Designing a minibinder for a Nitrospira phosphoribosyltransferase domain-containing protein

Let's begin with a cysteine. It sits on a short helix between two loops of our target, a phosphoribosyltransferase domain-containing protein from Nitrospira, and our helical, 80-residue minibinder lies right across it. Every structure and outcome here is computed rather than measured, with each effect read from a comparison of predicted interfaces.

Here is the target, possibly one domain of the full protein: MLFRDRRHAGILLANHLQAYRGDHHAVVLALPRGGVVVGHEVSLALHLPLDVFITRKIAAPESPEYAVGAVSETGSVYLNQEAVRAMQLSQEDLDGLIAAQRREIERRRVLYREGRGLPHLHHRTVILVDDGVATGATLFATLDALSALNPLRVVVAMPVAPPSTAERIRALVDECVFLSTPEPFGAVGCFYEEFEQVLDDEVIRTLHQANEAFRGEPAARNTRSVMPSTKGV

And here is the starting binder: MASLEEILKGLEEAEEIARQYIGFFQRQGLKSPEEAARFADEQEDDSLDNFLEIMNNESNPIVQVIRELLEGYFEYAADR

The two are predicted to dock like this:
Amino acid sequence: MLFRDRRHAGILLANHLQAYRGDHHAVVLALPRGGVVVGHEVSLALHLPLDVFITRKIAAPESPEYAVGAVSETGSVYLNQEAVRAMQLSQEDLDGLIAAQRREIERRRVLYREGRGLPHLHHRTVILVDDGVATGATLFATLDALSALNPLRVVVAMPVAPPSTAERIRALVDECVFLSTPEPFGAVGCFYEEFEQVLDDEVIRTLHQANEAFRGEPAARNTRSVMPSTKGV
Amino acid sequence: MASLEEILKGLEEAEEIARQYIGFFQRQGLKSPEEAARFADEQEDDSLDNFLEIMNNESNPIVQVIRELLEGYFEYAADR
């Protein structure tokens, strides 16, 4: 299956999540940056709030494309100990790598949240989305961080994932939705016709649009909106 | 030691993975390994995580087949 772009994938993904339409307990969390485009379409279609959850991959110093772990915005650190040993990383090496990712997380938190905190996820249904997942370093770190926040239910929804990663996710969450689980699997971008870089400006604009659309309903409780009316917390 | 059947299955998988990457590179207009690596850096690691692992792999024979096919594409694309 070849998606036209992230927006197309998000529209298709929302069709598989209709049970959550208008669910007052639900929130769409997107893994930035690309996941925000997918999450926006899900948010619009389901009339749910949209926010981000910021998790950063920890890359090996000599192989920056190779993940040894991830850091979440809640401060939790996920390490792949086999990868750490294979790269012969000392604790001092790890501390420096983690600190660098904490600085980038803080930059993104300030930029995307504009002084707002992480939404309250206690007793919420979290619909976690991205444009796809390959090995899942940031996703698994995010799931670990979310578990500490005691959500009511965790739903993972991805347009594309390898079958093995999909099975690992299914074992960790209450529900998962995958539009395609191709085997063999090259990379997420291989399953998109258009896969341009999503910039910080687009993330900011998208969160504003979603939040305004959602919050535009408070005076008209229980009234369906025919226009997008969302805003993040 | 890998059986013949495992080797042949690995070659079939390598061909398909290479087709996926080449198709993607053509759609994005990526004509060199440097362009593909820069694209991956700009898109977040997860989008092309496996590409750079493939290009740097020195120990897995099936992954090396994929790398050679991608290198063949980039040699072709450099003249276009």

That cysteine is the target's C190. The binder's first helix runs over it, along the target's stretch from P184 to F195. The second helix meets the target's F195 and Q197, the loop after it faces a cluster of target arginines, and the third helix reaches the target's K57 and E65. Each step edits the running best and is compared with it.

1. Incorporating Q20M and D46F is predicted to reduce affinity sharply. In the first helix, Q20 hydrogen-bonds to the target backbone at P184 and G186. Methionine still rests against C190 and F191 but cannot make those bonds. In the third helix, D46 only grazes the target, and phenylalanine finds no lasting contact. The lost bonds are a plausible cause, though the edits come as a pair. We keep the starting design.

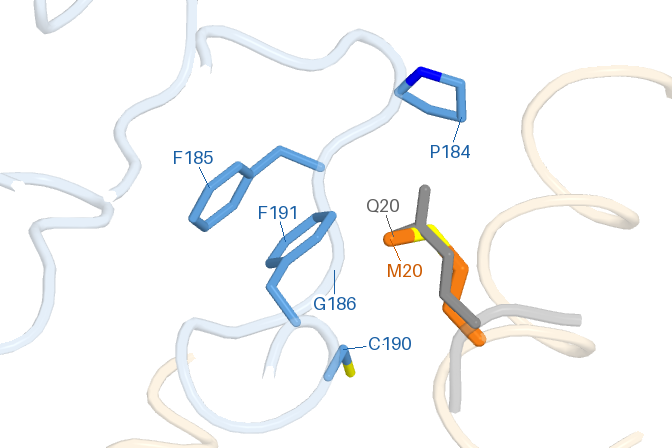
Q20M beside target P184, G186, C190 and F191, with the old side chain gray, the new one orange and target residues blue. The close-ups each come from a single predicted structure, whose polar contacts are dashed; a bond that most other predictions lack is treated as absent in the text.

2. In terms of predicted binding, Y21F with D49L is an improvement over the running best. In the first helix, F21 gives up tyrosine's hydrogen bond to target G186 but stays against G186, A187 and C190. In the third helix, L49 leans on target E65, and the salt bridge with target K57 passes from binder D49 to D46. Binder S47 adjusts its contacts, and N50 loses its bond to G186. We cannot divide the credit, and both edits go forward.

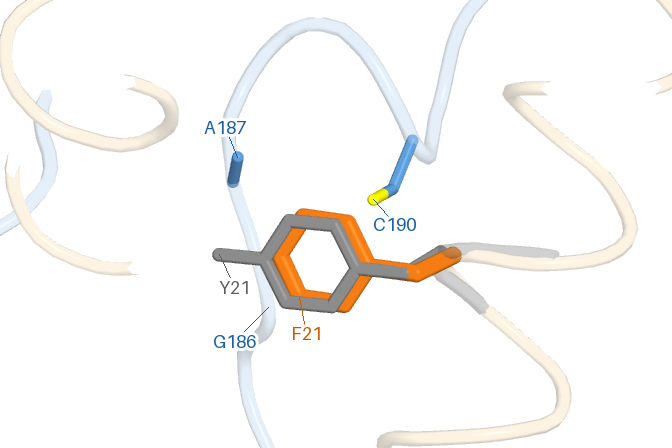
Y21F beside target G186, A187 and C190.

3. With N50Q, modelled engagement of the target persists essentially unchanged. The longer amide in the third helix settles against target E65, which asparagine only brushes, while binder S47 loses its hydrogen bond to the backbone of target V188. These changes may offset each other, or both may be minor. N50 stays.

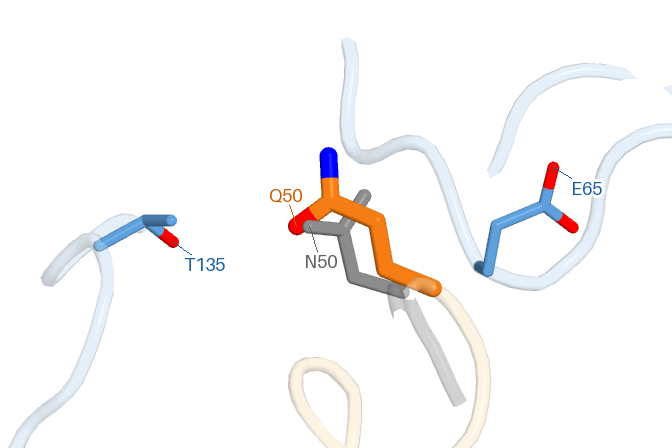
N50Q with target E65 and T135.

4. Carrying I54E and I62E, the binder is expected to bind like the running best. These positions, in the third and fourth helices, make no consistent contact with the target before or after, which may be why the added charges are tolerated. Neither edit is kept.

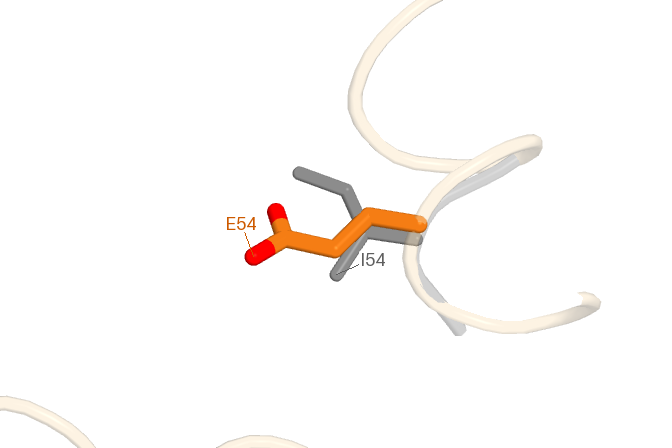
I54E, with no target residue near enough to be drawn.

5. For Q20W with E42H, the predicted binding outlook is strongly negative. Beforehand, Q20 bonds to the target backbone at P184 and G186, and the backbone of E42, in the second helix, bonds to target Q197. Afterward the binder cannot be placed reliably, so we have no new contacts to read. Tryptophan may be too bulky for glutamine's place, but histidine could contribute too. We discard both.

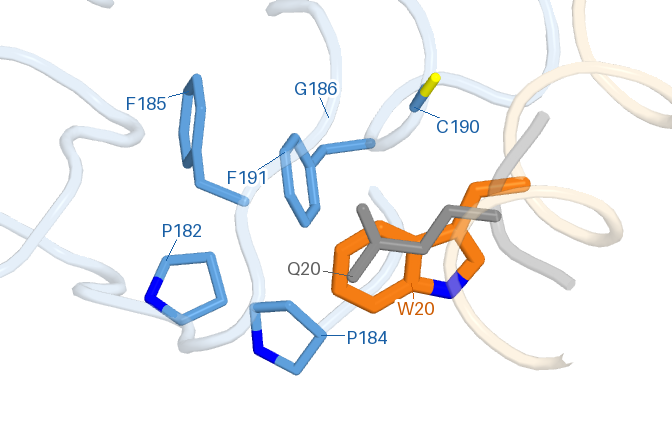
Q20W among target P182, P184, G186, C190 and F191.

6. What E13G and E44V produce, in the prediction, is much weaker binding. E44, in the loop after the second helix, forms salt bridges with target R33, R56 and R108. Valine has no charge to offer them and merely skims R33. In the first helix, glycine gives up most of the contact with target P184 and may loosen the helix. The bond from binder S47 to target V188 also goes. Either edit could be costly, and neither is retained.

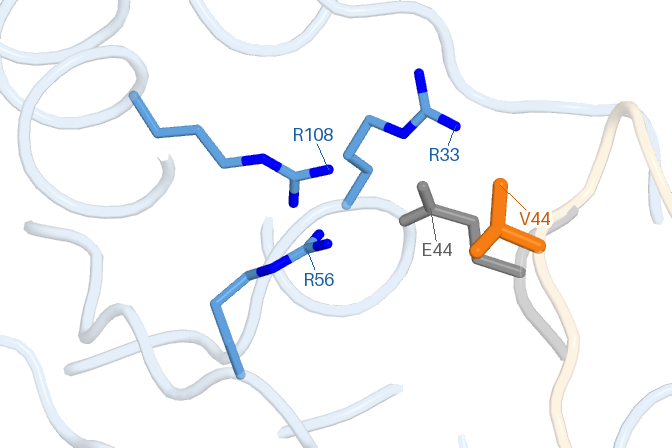
E44V facing target R33, R56 and R108.

7. Incorporating Q20I alone is predicted to reduce affinity sharply. Isoleucine sits against target P184 and C190, but the backbone hydrogen bonds and the F191 contact disappear, and binder F24 comes off target F195. Now we have position 20 in isolation. Taken with methionine and tryptophan, this suggests that the target's loop needs a slender side chain with an amide to pair with its backbone. Q20 stays.

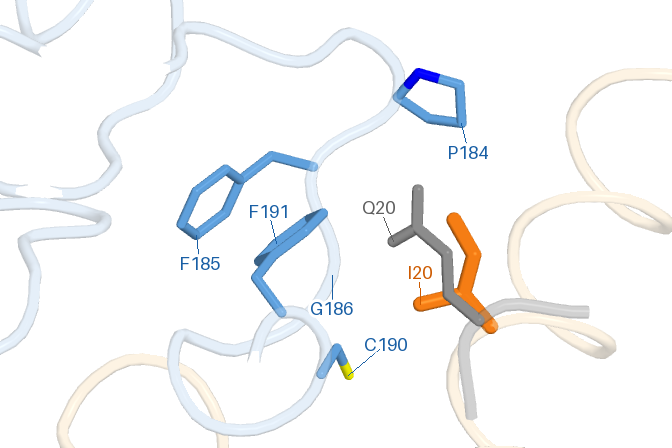
Q20I beside target P184, G186, C190 and F191.

8. In terms of computed binding, L49I is neither a gain nor a loss. Moving the branch of this third-helix side chain trades contact with target E65 for a glancing touch on P64. So leucine's particular fit against E65 seems dispensable, although we carry on with L49.

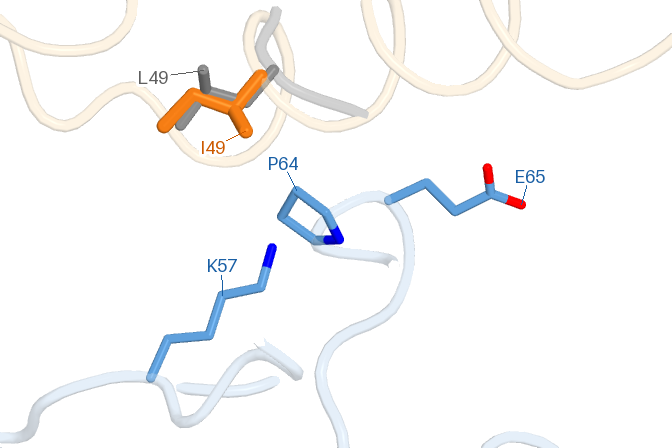
L49I near target K57, P64 and E65.

9. With E53W, predicted engagement of the target holds about steady. In the third helix, E53 lies against target E65, one negative charge beside another. Tryptophan removes that pairing and keeps the contact. You might expect a gain, but perhaps the repulsion is mild to begin with. The edit is left behind.

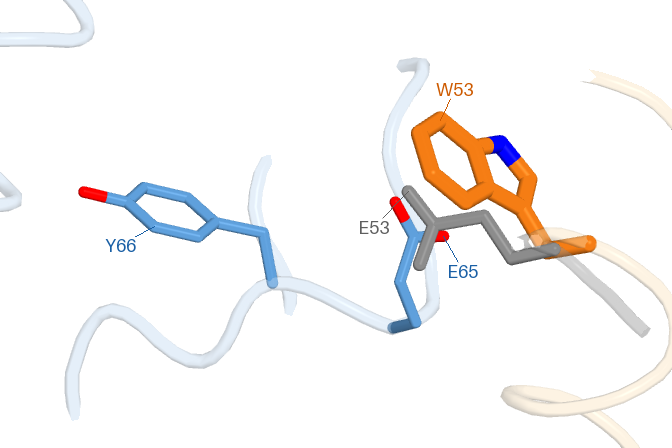
E53W beside target E65 and Y66.

10. Carrying R27W and S47A, the binder is expected to bind far worse than the running best. In the first helix, R27 hydrogen-bonds to the target backbone at C190 and Y192, whereas tryptophan keeps only the contact with E193. In the third helix, alanine loses serine's bond to target V188 and its contact with A187, just grazing A134. Both edits remove bonds to the target backbone, so either may explain the drop. We take neither.

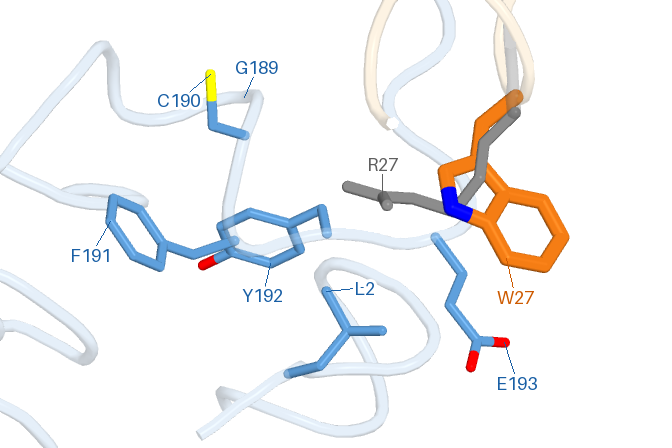
R27W with target L2, C190, Y192 and E193.

11. For E44A, the computed binding outlook is negative. Alanine in this loop has no lasting contact with the target, so the salt bridges to R33, R56 and R108 are gone, and binder S47 again lets go of target V188. Because this edit stands alone, it supports the inference that the arginine cluster favors an acidic partner. E44 stays.

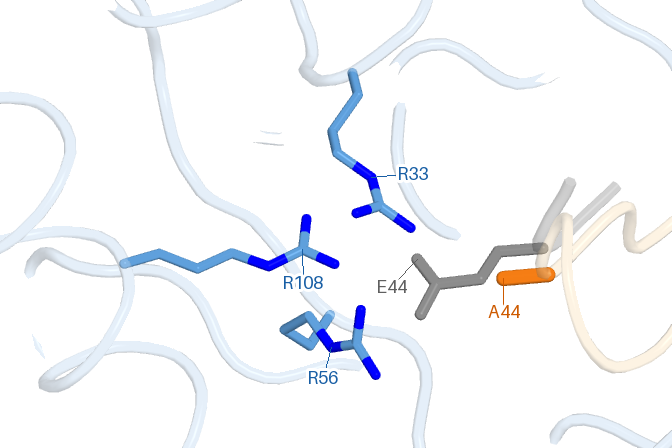
E44A facing target R33, R56 and R108.

12. What Q43I produces is tighter predicted binding. In the second helix, glutamine hydrogen-bonds to target R6 and to the backbone of F195 and E196. Isoleucine surrenders those bonds, stays against Q197 and nestles onto F195. A hydrophobic neighbor for that phenylalanine is apparently worth more here than polar bonds that must compete with water. Q43I joins the running best.

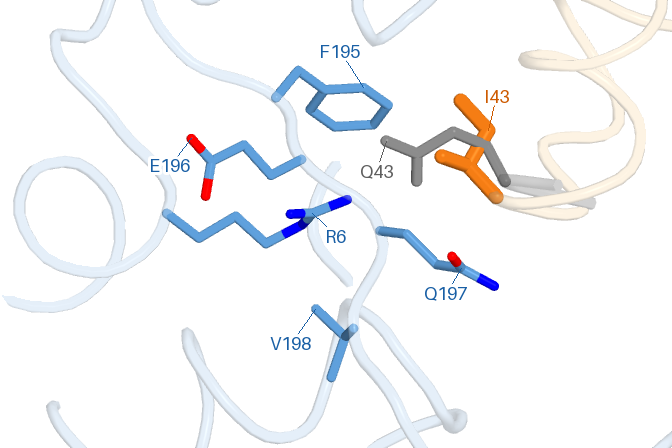
Q43I among target R6, F195, E196 and Q197.

13. Incorporating E13S is predicted to reduce affinity. By now this first-helix position only brushes target P184, with either side chain, so the contacts do not explain the loss. Serine's lower preference for helices is one possibility. We keep E13.

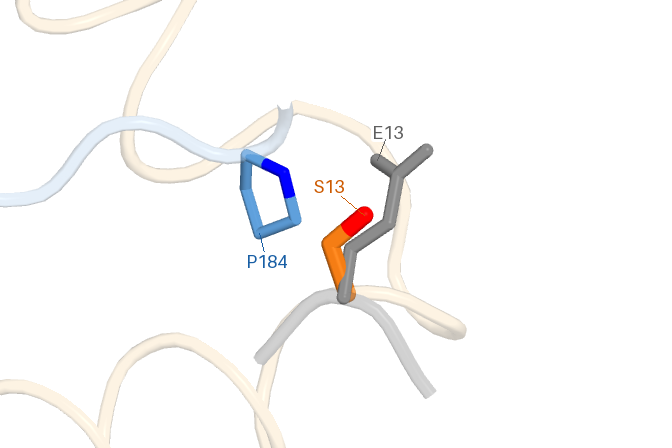
E13S near target P184.

14. In terms of modelled binding, S47A with Q64V is a step backward. Alanine still touches target A187 but lacks serine's hydroxyl, and the bond to the V188 backbone is lost. Position 64, in the fourth helix, has no regular target contact either way. That points toward S47A, though Q64V could act through the binder's fold. Both are dropped.

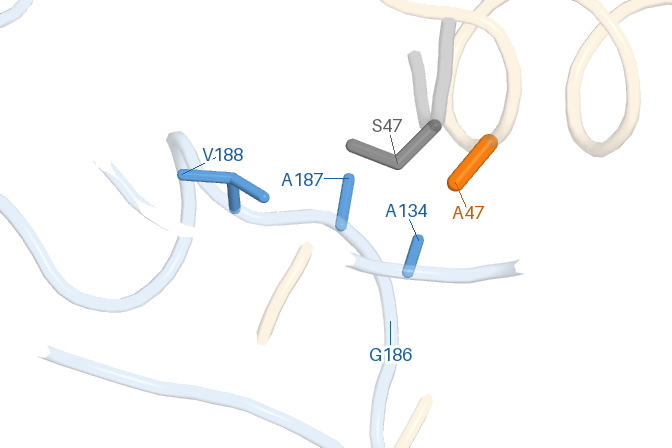
S47A beside target A134, G186, A187 and V188.

15. With S47A and F51V, predicted engagement of the target wanes sharply. Alanine again keeps target A187 and loses the V188 bond, and binder E53 no longer holds its charge close to target E65. Position 51 has no lasting target contact as either residue, so the interface does not account for the larger drop. Perhaps the big ring supports the third helix from within. Neither edit goes forward.

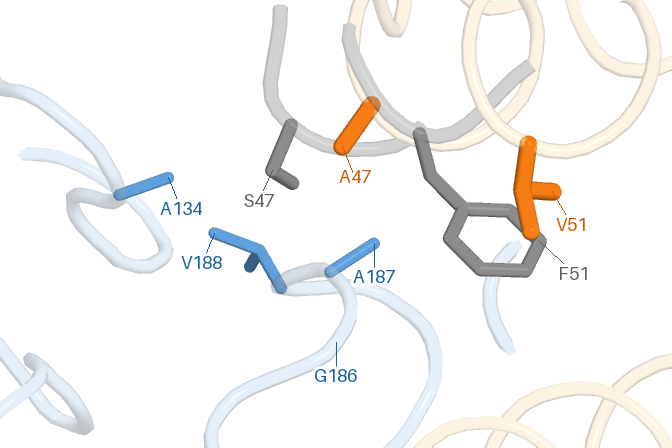
S47A and F51V, with target A134, G186, A187 and V188.

16. Carrying E42D, the binder is expected to bind like the running best. This second-helix residue bonds to target Q197 through its own backbone, and that bond survives, which probably explains why a shorter side chain matters so little. E42 stays.

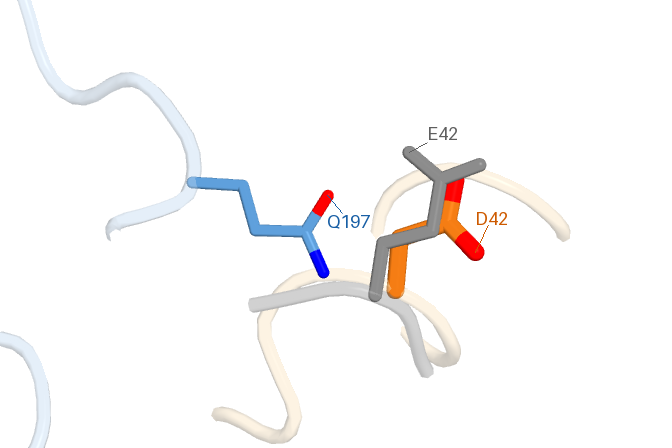
E42D beside target Q197.

So the best design overall comes from step 12. It carries Y21F, Q43I and D49L, and is predicted to bind better than the start, with a confidently modelled interface.

Here is its sequence: MASLEEILKGLEEAEEIARQFIGFFQRQGLKSPEEAARFADEIEDDSLLNFLEIMNNESNPIVQVIRELLEGYFEYAADR

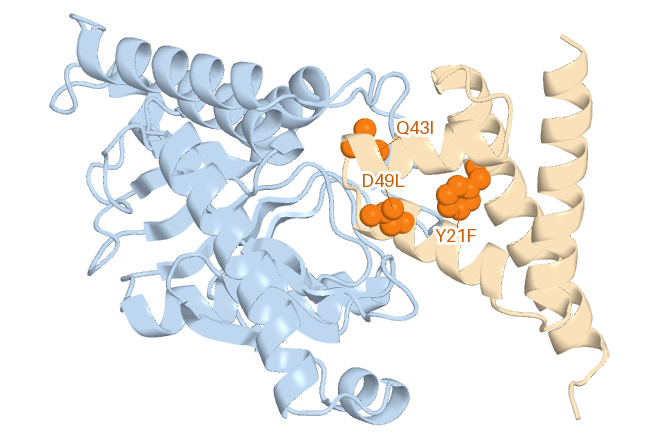
The whole final complex, with the target pale blue, the binder pale orange and the side chains changed by Y21F, Q43I and D49L as orange spheres.

What, then, does this target want? The predictions most clearly favor glutamine at binder position 20 for the target backbone at P184 and G186, an acid at 44 for target R33, R56 and R108, and hydrophobic isoleucine at 43 against target F195. They favor F21 and L49 as a pair, with binder F21 and F24 covering our cysteine and D46 meeting target K57. They also lean toward keeping the hydrogen-bond donors R27 and S47, though neither is edited alone, and step 3 loses the serine's bond without a net cost.

The predictions argue against hydrophobic replacements at binder position 20, removing the charge at 44, serine at 13 and, less certainly, shrinking F51. They are indifferent to the edits tried at 42, 50, 53, 54 and 62, and to isoleucine for leucine at 49. Overall, they favor polar partners for the target's arginines and for the backbone around C190, with nonpolar side chains over that cysteine and F195.